# Fitting a minibinder to a response regulator domain

How can a binder cover a hydrophobic patch that is ringed with charge? On our target, a response regulatory domain-containing protein from Alphaproteobacteria, the site centres on a helix that exposes leucines among acidic side chains, with a strand and some basic residues nearby. Burying the leucines means accommodating their charged neighbours too.

Target sequence: MNNSLGHRARILIVEDEPLIALDLEGMLLEADFEVVDIAGTIERALAFIELGKLDAVLLDANLKGVSSAPVAVALAELGLPFLVLSGYAADQQPEAFRAGSYLQKPASPAQIIKLLNDILTEKQV

Starting binder, 91 residues: GKVRLTVLVTNKKTGSSAIMTIEKSDSSKDFDVDYKPHRDKTIREFKKEFLLGLEKYKSKTITLKEMMQVFLDIKKEFEKENPLYYKLEAN

Computed backbone of the complex, before any changes:
Amino acid sequence: MNNSLGHRARILIVEDEPLIALDLEGMLLEADFEVVDIAGTIERALAFIELGKLDAVLLDANLKGVSSAPVAVALAELGLPFLVLSGYAADQQPEAFRAGSYLQKPASPAQIIKLLNDILTEKQV
Amino acid sequence: GKVRLTVLVTNKKTGSSAIMTIEKSDSSKDFDVDYKPHRDKTIREFKKEFLLGLEKYKSKTITLKEMMQVFLDIKKEFEKENPLYYKLEAN
């Protein structure tokens, strides 16, 4: 439940694989989140973060073979919470990802939803 | 060469619509897919099934005729259960 905000939490999905993005979208919508956009590149993600209203970001660590660390840097600078999804352990990843929460793939819907709710609650402190 | 298909899908029951554009170049291993999030579950399921039908063409050349056939096959399956309407633009 993300009701501590008084509205559906607004989530940006950053994921380059369309089938994975569609699965994440459906998962979040069924858990009563709002999905504000799906960004498949660093450029599109950074553009939305600058212009859009959002509460948290679900961030794949790798976008077509390129690290999404620049997106994490921008999110940390803005104080926006984020959850990183990666096939690798956290200690194998750029320092920028430490500003957010981390979940190693494969990840269940329940794990993702719980962690998103956790970081949204922490944001209010 | 590049093949592009744009699909406007409308759920007649709810009145909601979504646009999806899919491109594949001969030099690319993957499809370039552009769409926006959409709350209509039936439309999302259509998008998923269409993309799954295209999986066998990743790392391959696809003709517009082949892409259209995948679309038509998925459309046929969805018309059995759902009142969807489609408009297409191909290049």
């Amino acid at each position: 439940m993300n009701n501590s905000l008084g509205h559906r939490a607004r989530i940006l999905i950053v994921e380059d694989e369309p089938l994975i993005a569609l699965d994440l979208e459906g998962m979040l919508l069924e858990a009563d989140f709002e999905v504000v956009d799906i960004a498949g590149t660093i450029e599109r993600a950074l553009a939305f973060i600058e212009l859009g209203k959002l509460d948290a970001v679900l961030l794949d660590a790798n976008l077509k073979g390129v690290s999404s660390a620049p997106v994490a840097v921008a999110l940390a600078e803005l104080g926006l919470p984020f959850l990183v999804l990666s096939g690798y352990a956290a200690d194998q990843q750029p320092e920028a990802f430490r500003a957010g929460s981390y979940l190693q793939k494969p990840a269940s819907p329940a794990q993702i939803i719980k962690l998103l709710n956790d970081i949204l609650t922490e944001k209010q402190v | 060469g590049k093949v592009r298909l744009t699909v406007l899908v409308t759920n007649k029951k709810t009145g909601s619509s979504a646009i999806m554009t899919i491109e594949k170049s001969d030099s690319s291993k993957d499809f370039d897919v552009d769409y926006k999030p959409h709350r209509d579950k039936t439309i999302r399921e259509f998008k998923k099934e269409f993309l799954l039908g295209l999986e066998k063409y990743k790392s391959k050349t696809i003709t517009l005729k082949e892409m259209m056939q995948v679309f038509l096959d998925i459309k046929k399956e969805f018309e059995k259960e759902n009142p969807l309407y489609y408009k297409l633009e191909a290049n």

All structures and binding changes here are computed predictions, with nothing measured in the lab. Each mutant is made from the running best and compared with it. Mutations always refer to the binder.

## The binder's loop and first helix

If P37H+K48H is introduced, the predicted verdict for binding is severe impairment. In the starting design, binder P37 rests against target V35, D37 and I38, while binder K48 forms a salt bridge with target D23. The mutant cannot be placed reliably, so its new contacts are unknown. Histidine lacks both proline's backbone constraint and lysine's dependable charge, and either loss could matter.

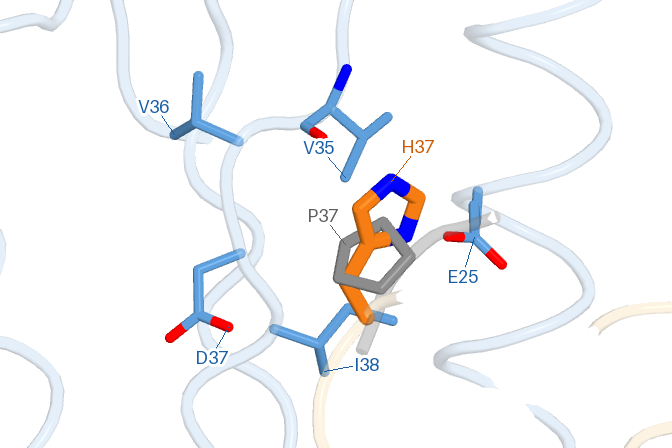
P37H near target E25, V35, V36, D37 and I38, with the old side chain gray, the new one orange and target residues blue. Each close-up shows one of several predicted models, with close polar atoms joined by dashes; some don't hold up in repeat predictions, and the text doesn't count them.

Should K36E+K47N be adopted, the target is predicted to be held far more weakly. Binder K36 pairs with target D37, despite lying near target R44, and binder K47 leans on target L22. Again no trustworthy complex emerges. Glutamate might repel the aspartate, and asparagine offers the leucine less hydrocarbon than lysine does.

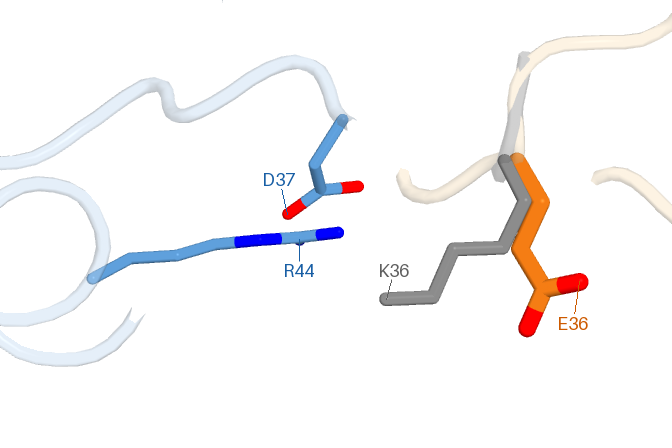
K36E with target D37 and R44.

When you put R44Q+K48M into the binder, predicted affinity falls steeply. Binder R44 lies across target E25 and L29, and binder K48 reaches target D23. The mutant's position is uncertain, but removing positive charges from a surface facing an acidic helix is a plausible cause.

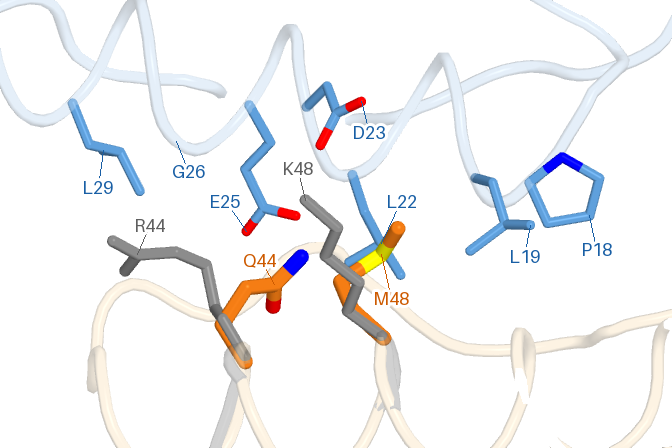
R44Q+K48M, laid onto the earlier design's pose, with target L22, D23, E25 and L29.

## The patch at target P18 and L19

If L52H+E55Q is introduced, the computed verdict is impairment. Both binder positions touch target L19 before and after, so the contacts alone do not explain the loss. Polar histidine may simply be a poorer partner for a leucine than another leucine is.

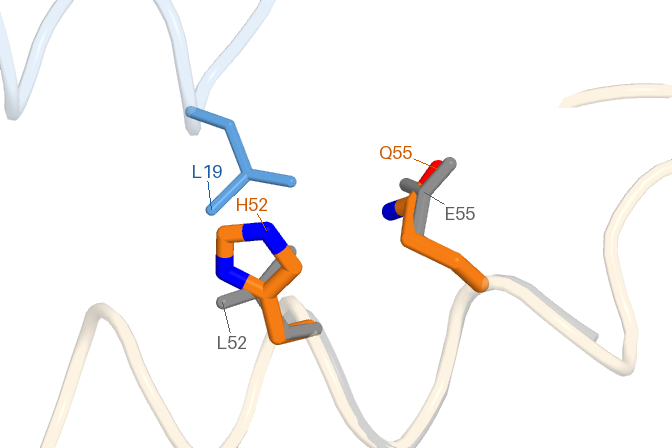
L52H+E55Q beside target L19.

Should V33L+R39Y be adopted, the modelled hold on the target is much weaker. Binder V33 sits against target P18, while binder R39 touches target L29 near the similarly charged target R8. The mutant has no dependable placement. Whatever repulsion tyrosine removes, it or the larger leucine may fit badly. The starting design remains the running best.

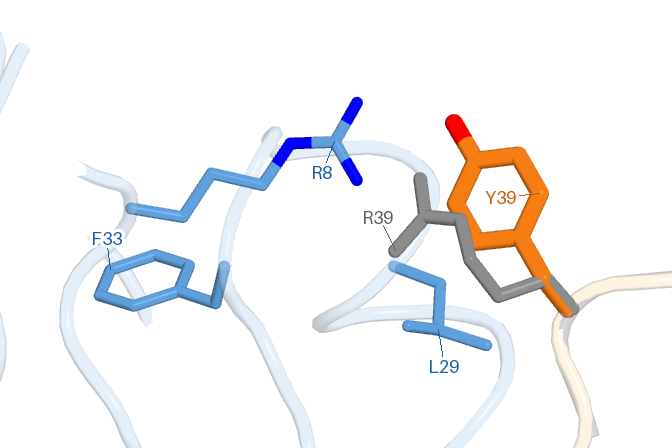
R39Y with target R8, L29 and F33.

## The loop around target E25

When you put H38T+K75I into the binder, predicted affinity rises. Binder T38 keeps the hydrogen bond that H38 makes through its backbone to target E25, and binder position 75 has no lasting contact either way. Nearby, binder P37 now touches target E25, and binder R39 hydrogen-bonds to the backbone of target F33. A compact threonine may let the loop settle closer, though an indirect effect of K75I is possible. Both mutations enter the running best.

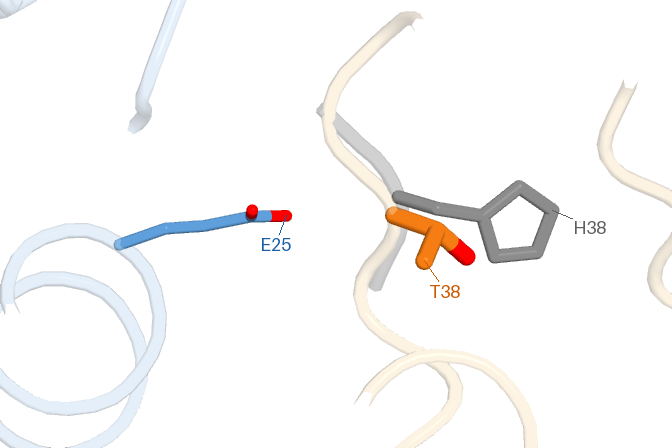
H38T beside target E25.

If Y35R+T38V is introduced, the predicted verdict is severe impairment. Binder Y35 covers target L22 and I38, and binder T38 bonds to target E25. The model cannot settle on a complex for this mutant. One change trades an aromatic ring for a charge, the other removes a hydroxyl beside an acid, and this pair alone cannot separate them.

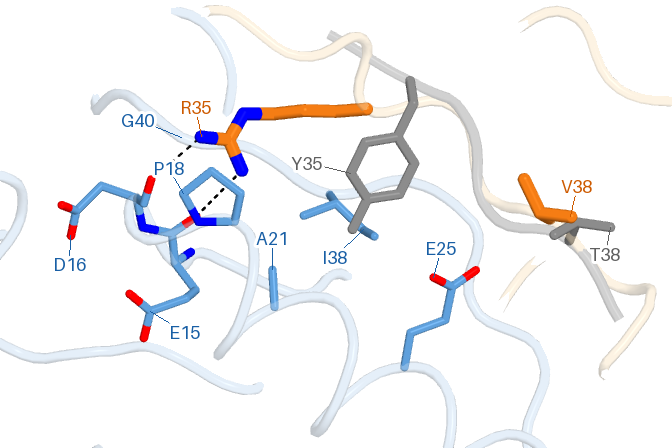
Y35R+T38V with target P18, A21, E25 and I38.

Should V33Q+D34H be adopted, the target is expected to be held far more weakly. Binder Q33 still touches target P18 and adds a hydrogen bond to its backbone, but binder H34 loses the salt bridge that D34 makes with target R44. The binder's helix also changes partners: its R44 pairs with target E25, and its K48 gives up target D23 and meets target L22. The new bonds apparently do not repay the losses.

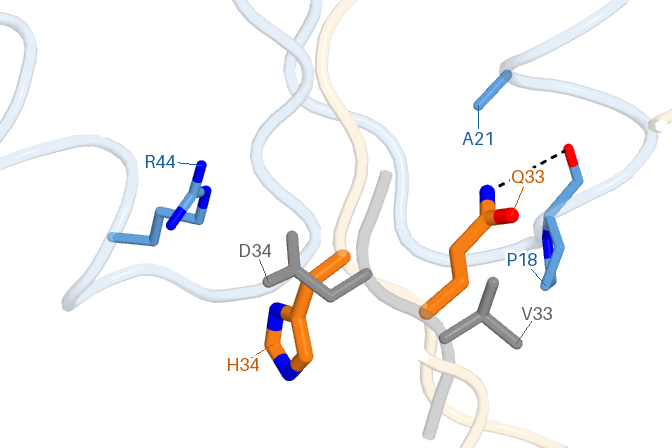
V33Q+D34H with target P18, A21 and R44.

When you put D30E+R39M into the binder, computed affinity falls. Binder position 30 stays acidic and close to target E17. Binder M39 still touches target L29 but cannot make arginine's hydrogen bonds to the backbone of target L29 and F33. Those bonds may be worth more than relief from the charge of target R8.

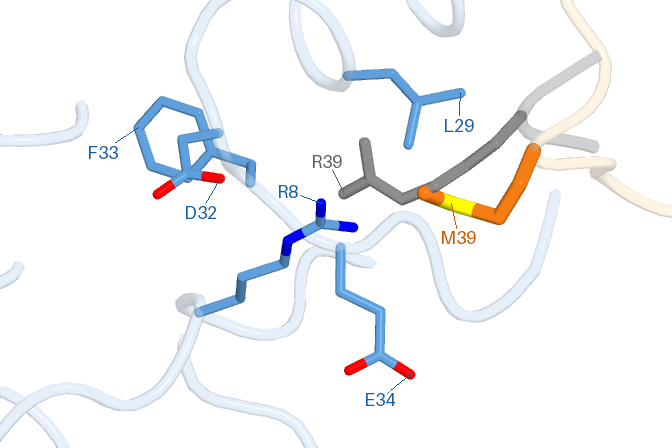
R39M with target R8, L29 and F33.

If Y35R+P83I is introduced, the predicted verdict is improvement. Binder R35 gives up tyrosine's contact with target I38, keeps target L22 and forms a salt bridge with target E25. Binder R44 and K48 also come against target L22, while binder position 83 stays off the interface. The salt bridge is an attractive explanation, although P83I may contribute through the fold. Since Y35R is tolerated here, suspicion for the earlier loss shifts toward T38V. This mutant becomes the running best.

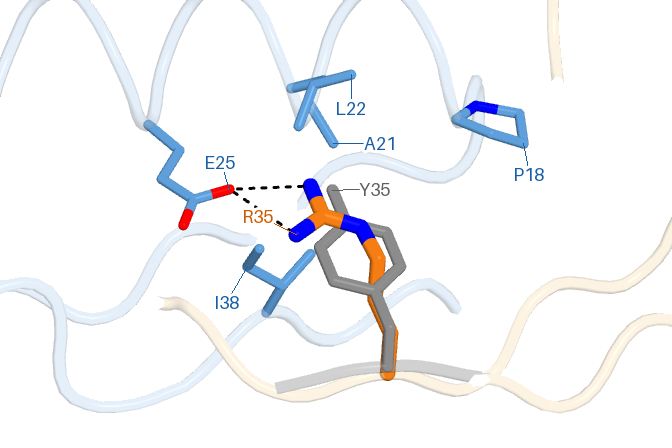
Y35R with target L22, E25 and I38.

## Along the target's helix

Should L51I+E55M be adopted, the target is predicted to be held about equally tightly. Binder I51 touches target P18 and L19 as the leucine does, and binder M55 keeps glutamate's contact with target L19. Binder R44 and K48 slip off target L22 at no evident net cost. This patch seems to accept similar nonpolar shapes, but neither mutation is kept.

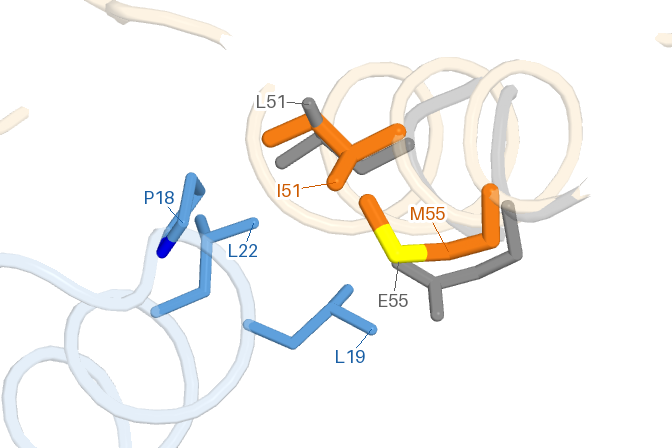
L51I+E55M with target P18, L19 and L22.

When you put R35V+E55W into the binder, predicted affinity drops sharply. Binder V35 loses the salt bridge to target E25 and only grazes target L22 and I38. Binder W55, for all its size, hardly reaches target L19. The binder's loop loosens too: K36 parts from target D37, P37 from target E25, and R39 from the backbone of target F33. Valine may be too short to support this stretch, or tryptophan may disturb the fit.

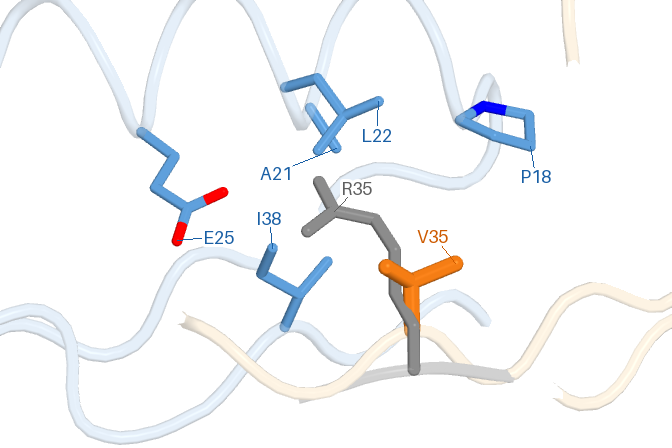
R35V with target L22, E25 and I38.

If T38I+R44E is introduced, the modelled verdict is severe impairment. Binder T38 bonds to target E25, and binder R44 spans target L22, E25 and L29. The mutant yields no reliable arrangement. Isoleucine puts a nonpolar side chain beside target E25, and glutamate brings a negative charge toward it, so either could be unwelcome.

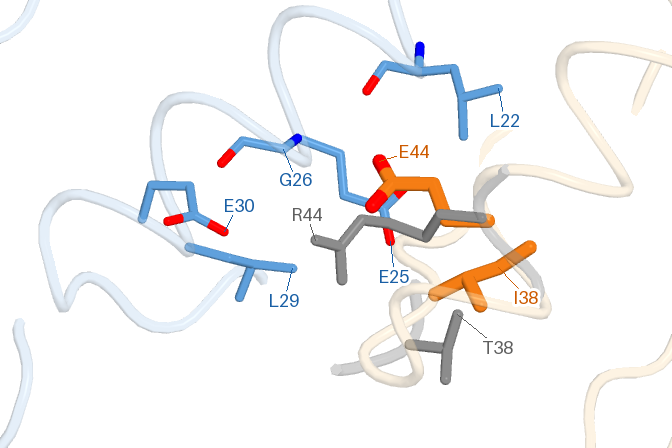
T38I+R44E, laid onto the earlier design's pose, with target L22, E25, L29 and E30.

Should R35Y+R39K be adopted, the predicted hold on the target is far weaker. Binder Y35 touches target L22 and I38 and hydrogen-bonds to the leucine's backbone, but the salt bridge to target E25 is gone, as is binder P37's contact there. Binder K39 remains near target R8 while losing arginine's contacts with target L29 and F33. Lysine thus seems to keep the liability of the charge without the benefits of the guanidinium group, though both mutations may share the blame.

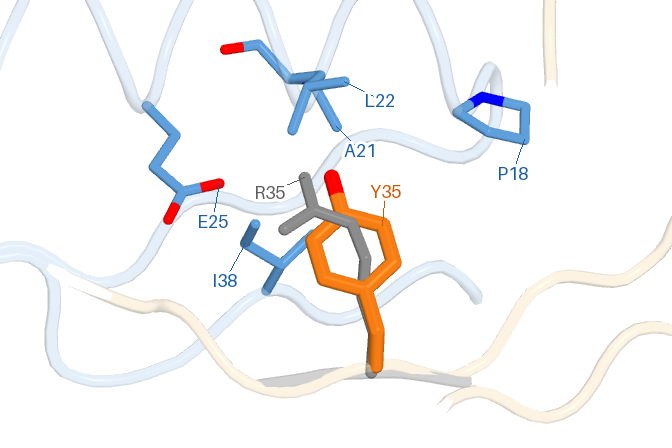
R35Y with target L22, E25 and I38.

When you put R35F+K47F into the binder, expected affinity falls. Binder F35 meets target P18, L22 and I38, and its backbone bonds to target R44, but it cannot pair with target E25. Binder F47 only brushes target L22, which lysine contacts properly. Binder P37 also leaves target E25, and binder R39 leaves target L29 and F33. Broader aromatic contact does not appear to compensate.

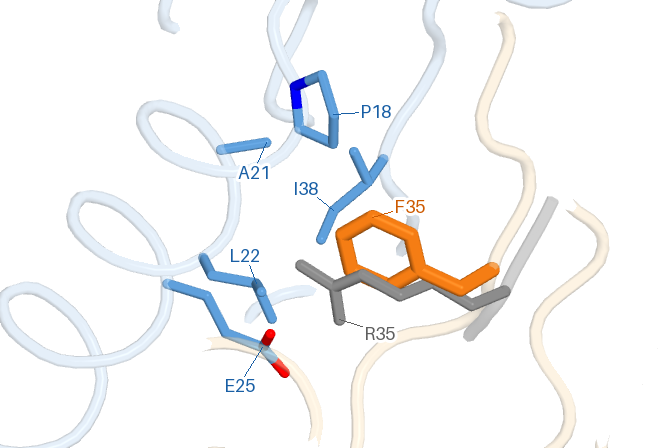
R35F with target P18, L22, E25 and I38.

## Target L22 and the rim at E17

If E45K+K47L is introduced, the computed verdict is improvement. Binder L47 takes over lysine's contact with target L22, while binder position 45 makes no persistent contact before or after. Binder R35 leaves target L22 and gains a bond from its backbone to target R44, and binder P37 exchanges target E25 for target V36. Leucine against leucine is a natural match, and E45K may help at a distance by making the binder more positive. Both are carried into the running best.

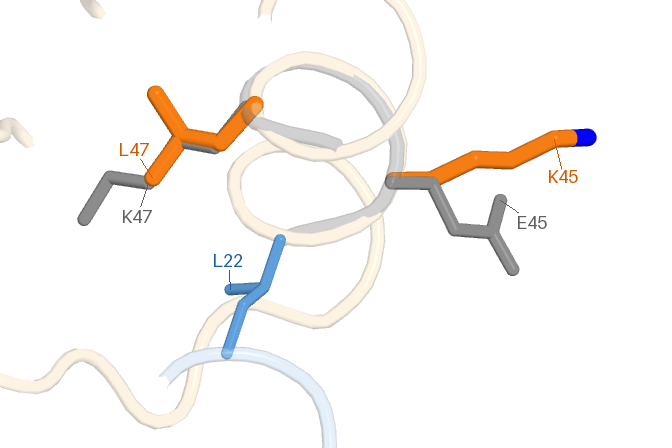
E45K+K47L with target L22.

Should D30W+E55A be adopted, the target is predicted to be held about as tightly as before. Binder W30 lies against target E17, replacing an aspartate that shares its charge, while binder A55 no longer reaches target L19. Either both positions matter little or a gain offsets a loss. The running best is unchanged.

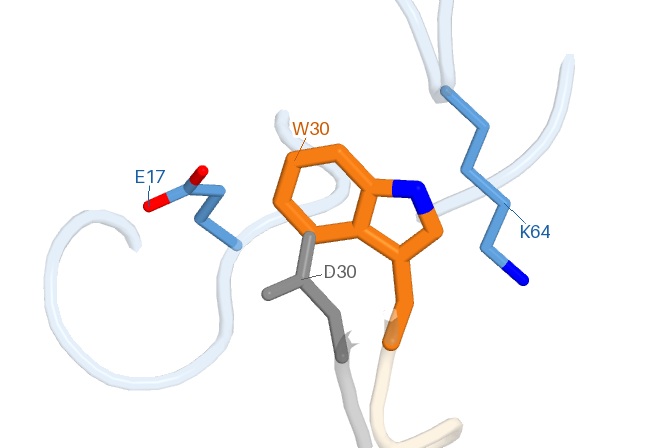
D30W with target E17 and K64.

## The whole interface

The best design overall carries Y35R+H38T+E45K+K47L+K75I+P83I. Its interface is modelled with confidence, and it is predicted to bind far better than the starting design.

Final sequence: GKVRLTVLVTNKKTGSSAIMTIEKSDSSKDFDVDRKPTRDKTIRKFLKEFLLGLEKYKSKTITLKEMMQVFLDIIKEFEKENILYYKLEAN

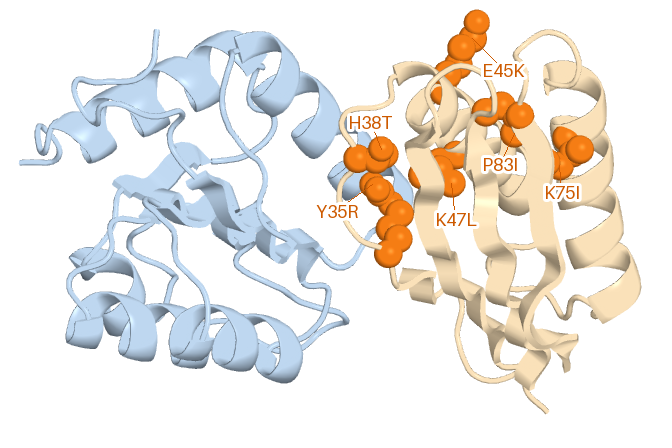
The final complex, with the target pale blue, the binder pale orange and side chains that differ from the start as orange spheres.

What does this target want? Because the mutations come in pairs, individual preferences are inferences. The predictions favor nonpolar side chains over target P18, L19 and L22, supplied by binder V33, L47, L51 and L52. Isoleucine also appears acceptable at binder position 51, and positions 30 and 55 look comparatively tolerant.

Around that patch, they favor complementary charges. Binder R35, K36, K41, K48 and K58 pair with target E25, D37, E30, D23 and E17, respectively, and binder D32 and D34 with target K64 and R44. The binder's R44 lays a long, positive side chain across the target's helix. In the binder's loop, the favored residues are proline at 37 against the target's strand, small polar threonine at 38, and arginine at 39 to reach the target's backbone.

The changes to avoid, as modelled, are removing or reversing the charge at binder positions 34, 36, 44 or 48, making 38 nonpolar, replacing arginine at 35 or 39, and putting asparagine or phenylalanine at 47 or histidine at 52.